A binding site made mostly of loops poses a mixed chemical problem: exposed backbone groups that can take hydrogen bonds lie beside nonpolar side chains and flexible charged ones. The target here, a YbhB/YbcL family Raf kinase inhibitor-like protein, presents such a surface to a helical minibinder of 93 residues. All structures, and all verdicts on binding, are computed rather than measured.

Target sequence: MVEMKIESNSFIANAFMPAKFSCEGQEVNPELMISDIPKEAKFLALIMDDPDAPNETFIHWIVWNIKTEGSKKTIPENSVPGTQGKNSAGKTGYIGPCPPTGTHRYYFKVFALKEKLLLRDGTARKELEEALQGKTIAKAQLMGKYTRR

Starting binder: MTKEDKEEAARLAEKLGDVTATDEDFEKLKELLKKALAKKAYNAAAQLLELGFYYFEQAKKNGKKGVKKEDIEELEKYEKEYPDKFKDYYEKQ

The starting binder, which meets the target through helices 1, 3 and 5, is the first working design. The first variant is Y89F. Binder Tyr89, in helix 5, rests on target Pro18 and hydrogen-bonds to target Arg149 and the Phe16 backbone. The variant's predicted grip is tighter than before. Phe89 lies against target Phe16, Met17 and Pro18, and its backbone hydrogen-bonds to that of Ala19, suggesting that this patch suits a wholly nonpolar ring. Elsewhere, binder Asn43 gains a hydrogen bond to the target's Ser10 backbone and binder Glu79 a salt bridge to Arg149, while binder Leu48 leaves target Ile12. Y89F is kept.

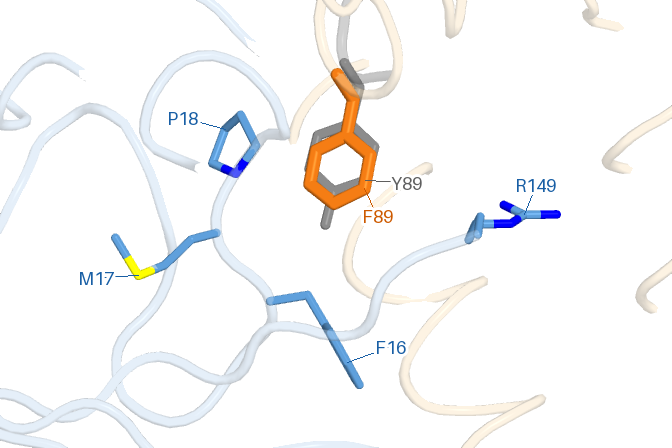
Y89F, with the old side chain gray, the new one orange, and target Phe16, Met17, Pro18 and Arg149 blue. Here and below, any dashes link polar atoms that lie close in one sampled model; the text follows the consensus of the predictions, so the two can differ.

A46V/L51V alters helix 3, where Ala46 has no steady target contact and Leu51 touches target Ala15 and Phe16. The pair is predicted to make a tighter binder than the working design. Val51 keeps the same partners and Val46 finds none, while binder Glu50 and Tyr90 lose some contact with target Arg149. A smaller residue at 51 may fit more easily, but neither mutation is tested alone. Both are carried forward.

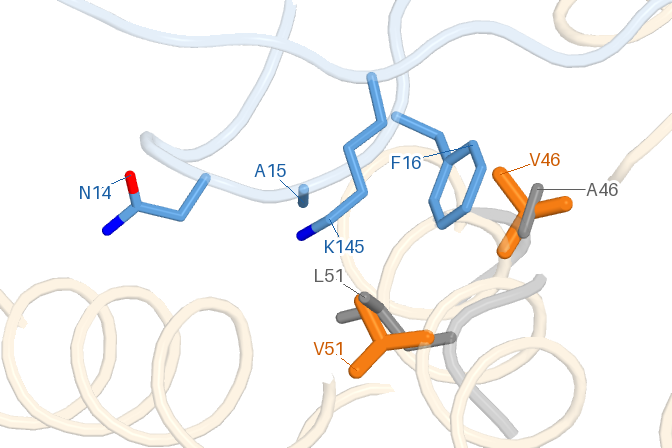
L51V and A46V, with target Asn14, Ala15, Phe16 and Lys145.

In K39A/E50Q/G63K/Y90L, two mutations fall at the interface: binder Glu50 lies on target Phe16 and forms a salt bridge with Arg149, against which binder Tyr90 also rests. Lys39 and Gly63 have no lasting target partners. In the model, the set seems to hurt binding. Gln50 keeps Phe16 but loses the salt bridge, Leu90 only grazes target Ala19 and Arg149, and binder Phe89 slips off Phe16 and Met17. Disturbed helix 5 packing may contribute, though no single mutation can be blamed. The set is dropped.

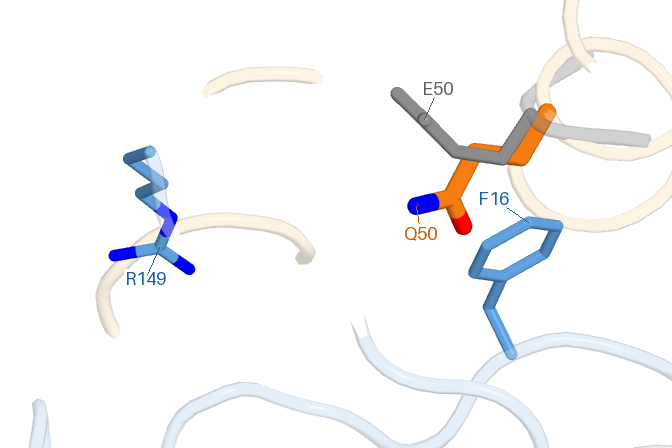
E50Q, with target Phe16 and Arg149.

Q47H replaces a helix 3 glutamine that hydrogen-bonds to the backbone of target Ser10 and Ile12 while lying against Phe11 and Ile12. By calculation, it appears to compromise binding severely. No reliable bound arrangement emerges, so new contacts cannot be read. A rigid imidazole probably cannot reproduce the reach and bonding geometry of the glutamine amide. Gln47 stays.

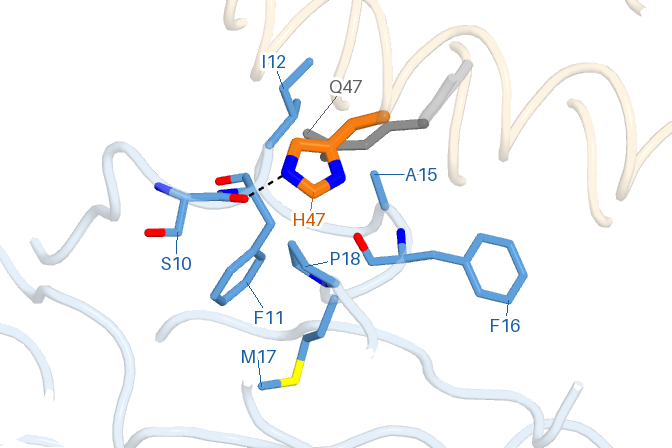
Q47H, with target Ser10, Phe11, Ile12, Ala15, Phe16, Met17 and Pro18.

E31K reverses a charge in helix 2, where Glu31 makes no sustained target contact. The variant's modelled grip is no tighter or looser than before. Lys31 also finds no partner, which probably explains the indifference, and it is not adopted.

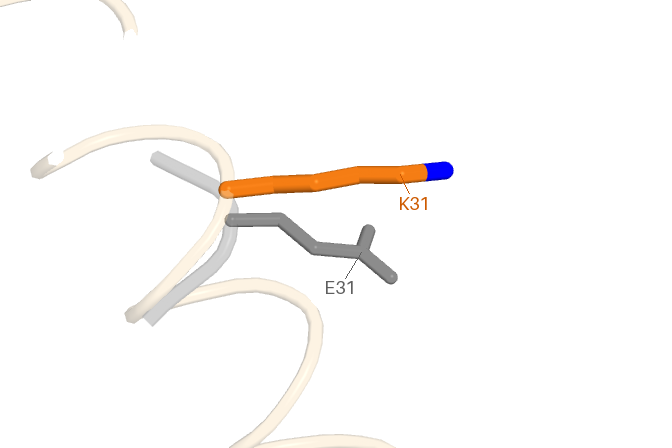
E31K, with no target residue near enough to draw.

N43I removes the helix 3 asparagine that hydrogen-bonds to the backbone of target Ser10. The expected result is a looser binder. Ile43 merely brushes target Asn9 and Ser10; binder Val51 also loses target Phe16, and binder Lys92 its salt bridge to target Glu24. The likely cost is a hydrocarbon facing a backbone group that needs a polar partner. Asn43 is retained.

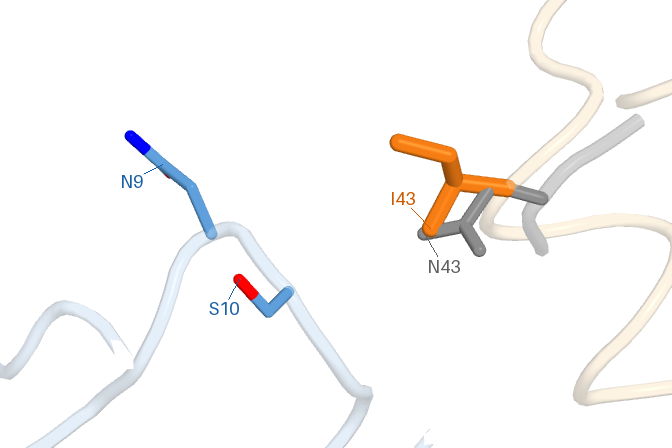
N43I, with target Asn9 and Ser10.

A9M/A13I/E14Q/K92L mainly changes helix 1. Binder Ala9 touches target Ile12; binder Ala13 touches target Asn14 and Ala15 and makes a backbone hydrogen bond to Lys145; binder Glu14 lies against target Asn14. Near the binder's end, Lys92 engages target Glu24 and the Arg149 backbone. The prediction is that these mutations hurt binding badly, and they are discarded. The complex cannot be modelled with confidence. Larger replacements for the alanines may crowd the target loop, but the effects are not separable.

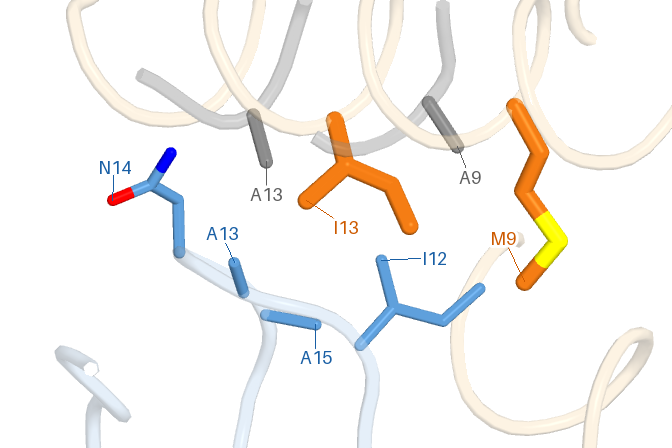
A13I and A9M, with target Ile12, Ala13, Asn14 and Ala15.

Q47I puts a branched hydrocarbon in place of the glutamine that packs and hydrogen-bonds along target Ser10 to Ile12. Computed binding appears greatly compromised, with no trustworthy placement of the binder. Isoleucine's side chain cannot hydrogen-bond, and together with Q47H this suggests a need for both the polarity and the shape of glutamine. The working design stands.

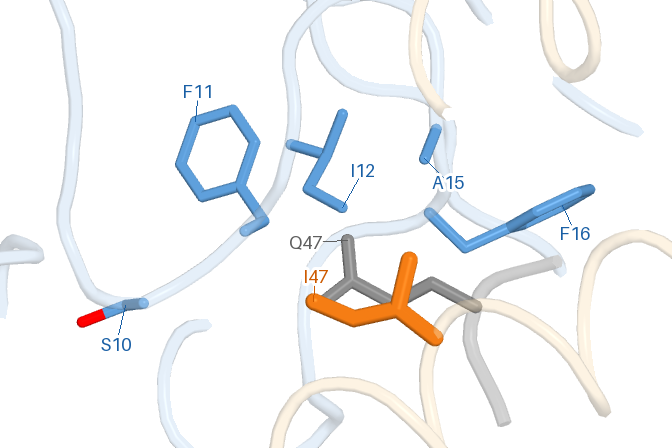
Q47I, with target Ser10, Phe11, Ile12, Ala15 and Phe16.

A13V/V51Y enlarges two binder residues that share target Ala15, with Ala13 also meeting target Asn14 and Lys145, and Val51 meeting Phe16. The predicted grip is far looser than before. No dependable complex is available to inspect. Either mutation could overfill the space around Ala15, and neither is kept.

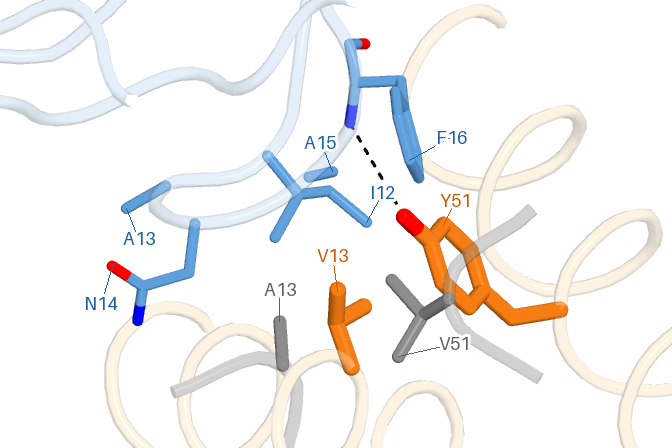
A13V and V51Y, with target Ile12, Ala13, Asn14, Ala15 and Phe16.

V19L lengthens a binder loop residue that has no regular contact with the target. According to the model, it likely makes a tighter binder. Leu19 has no steady partner either, and binder Ala13 loses its backbone hydrogen bond to target Lys145, so the contacts do not explain the gain. Leu19 joins the working design.

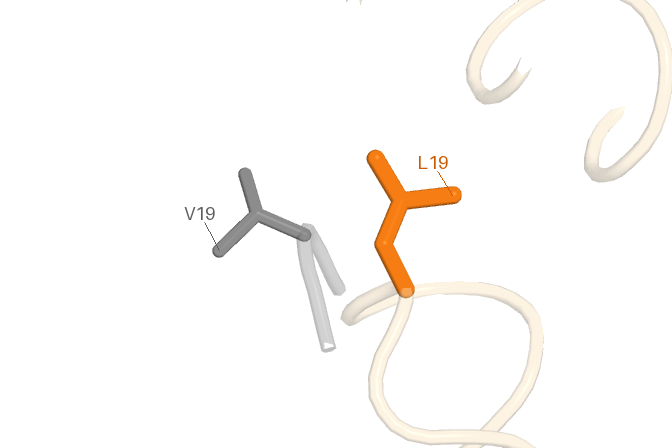
V19L, with no target residue close enough to show.

A44P places proline in helix 3, where Ala44 just grazes target Ile12. It seems, computationally, to hurt binding. Pro44 touches Ile12 just as lightly, while binder Leu48 regains Ile12 and binder Gln93 loses target Gln26. Proline lacks a backbone NH and may distort the helix near Asn43 and Gln47. Ala44 stays.

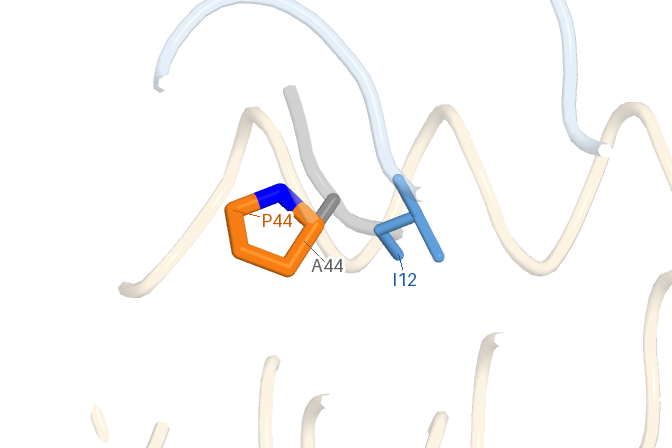
A44P, with target Ile12.

A41E/F56Y/Q58E/E91G changes loop residue Ala41 and helix 3 residues Phe56 and Gln58, none in steady contact with the target, along with loop residue Glu91, which skims target Ala19 and Lys20. The combination appears to boost predicted binding. Gly91 skims only Ala19, and the other three remain unengaged. Binder Leu48 gains target Ile12 and binder Gln93 loses target Gln26, but the same exchange accompanies A44P, so the contacts offer no clear explanation. All four mutations are carried forward.

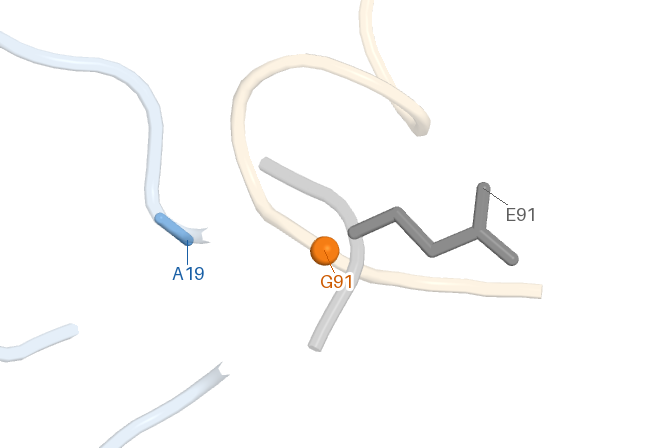
E91G, with target Ala19.

E50Q, now alone, removes the charge of the helix 3 glutamate that rests on target Phe16 and pairs with Arg149. The computed grip is about the same as before. Gln50 preserves the Phe16 contact without the salt bridge, implying that the charge is dispensable and that the earlier loss with K39A/E50Q/G63K/Y90L probably involves the other mutations. The working design keeps Glu50.

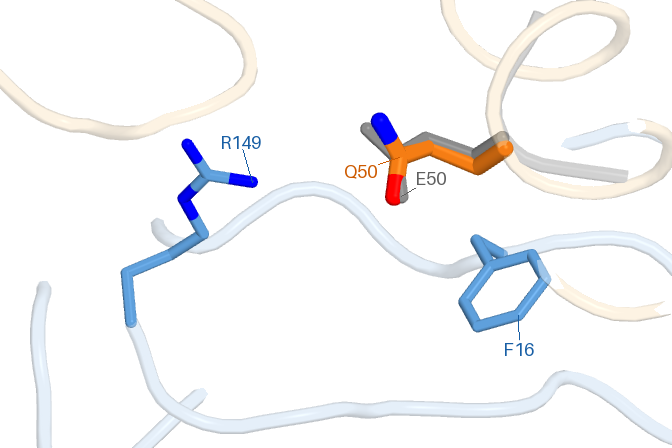
E50Q, with target Phe16 and Arg149.

Y54R/Y90D exchanges two aromatic residues for charged ones. Tyr54, in helix 3, covers target Phe16, Thr103 and Lys145, and Tyr90, in helix 5, leans on target Arg149. The pair is predicted to make a much looser binder. Arg54 retains only Phe16, Asp90 has no stable contact, and the binder shifts. Despite new polar contacts to target Glu7 and Asn9, binder Glu50 loses its partners and Val51 loses target Ala15. One or both rings probably help to seat the binder, and both tyrosines stay.

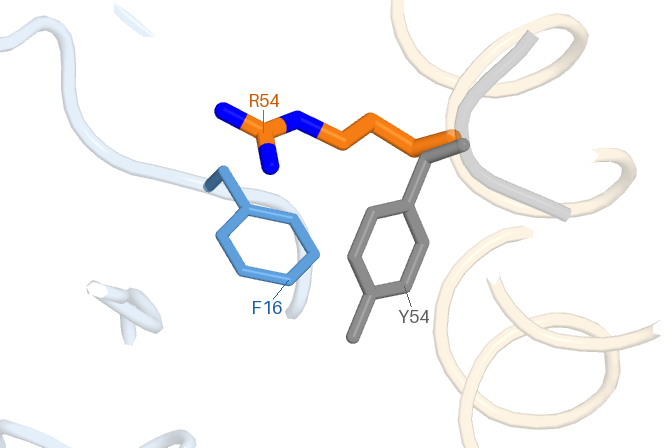
Y54R, with target Phe16 and the old binder superimposed on the new pose.

E50N substitutes a shorter, neutral side chain for the glutamate that meets target Phe16 and Arg149. In the calculation, it seems to hurt binding greatly. Asn50 touches Phe16 and lacks the salt bridge, just as the tolerated Gln50 does, so these contacts do not account for the difference. Asparagine's shorter reach or lower helix propensity may be responsible. The mutation is set aside.

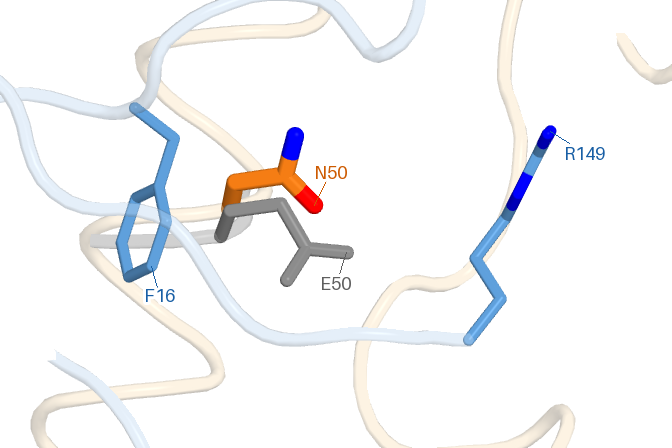
E50N, with target Phe16 and Arg149.

The best design overall carries V19L/A41E/A46V/L51V/F56Y/Q58E/Y89F/E91G. It is predicted to bind far better than the start, and its interface is modelled with confidence.

Final binder: MTKEDKEEAARLAEKLGDLTATDEDFEKLKELLKKALAKKEYNAAVQLLEVGFYYYEEAKKNGKKGVKKEDIEELEKYEKEYPDKFKDFYGKQ

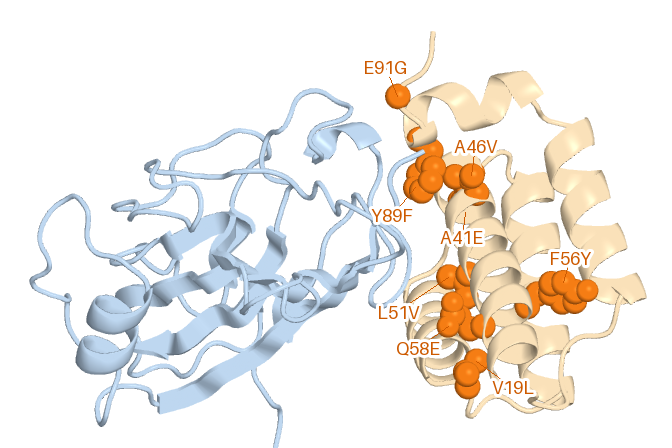
The final complex, with the target pale blue, the binder pale orange, and side chains that differ from the start as orange spheres.

The predictions favor a binder that follows the target loop from Ser10 to Ala19, answering backbone with polar groups and side chains with close packing. On the binder, that means glutamine at 47, asparagine rather than isoleucine at 43, and phenylalanine rather than tyrosine at 89. Position 50 accepts glutamate or glutamine, so length seems to matter more than charge. Less directly, the combined mutations favor small residues at 9 and 13, a compact nonpolar one at 51, and aromatic rings at 54 and 90. The changes to avoid are replacing Gln47, shortening residue 50 to asparagine, putting proline at 44, trading both interface tyrosines for charges, and adding bulk against target Ile12 to Ala15.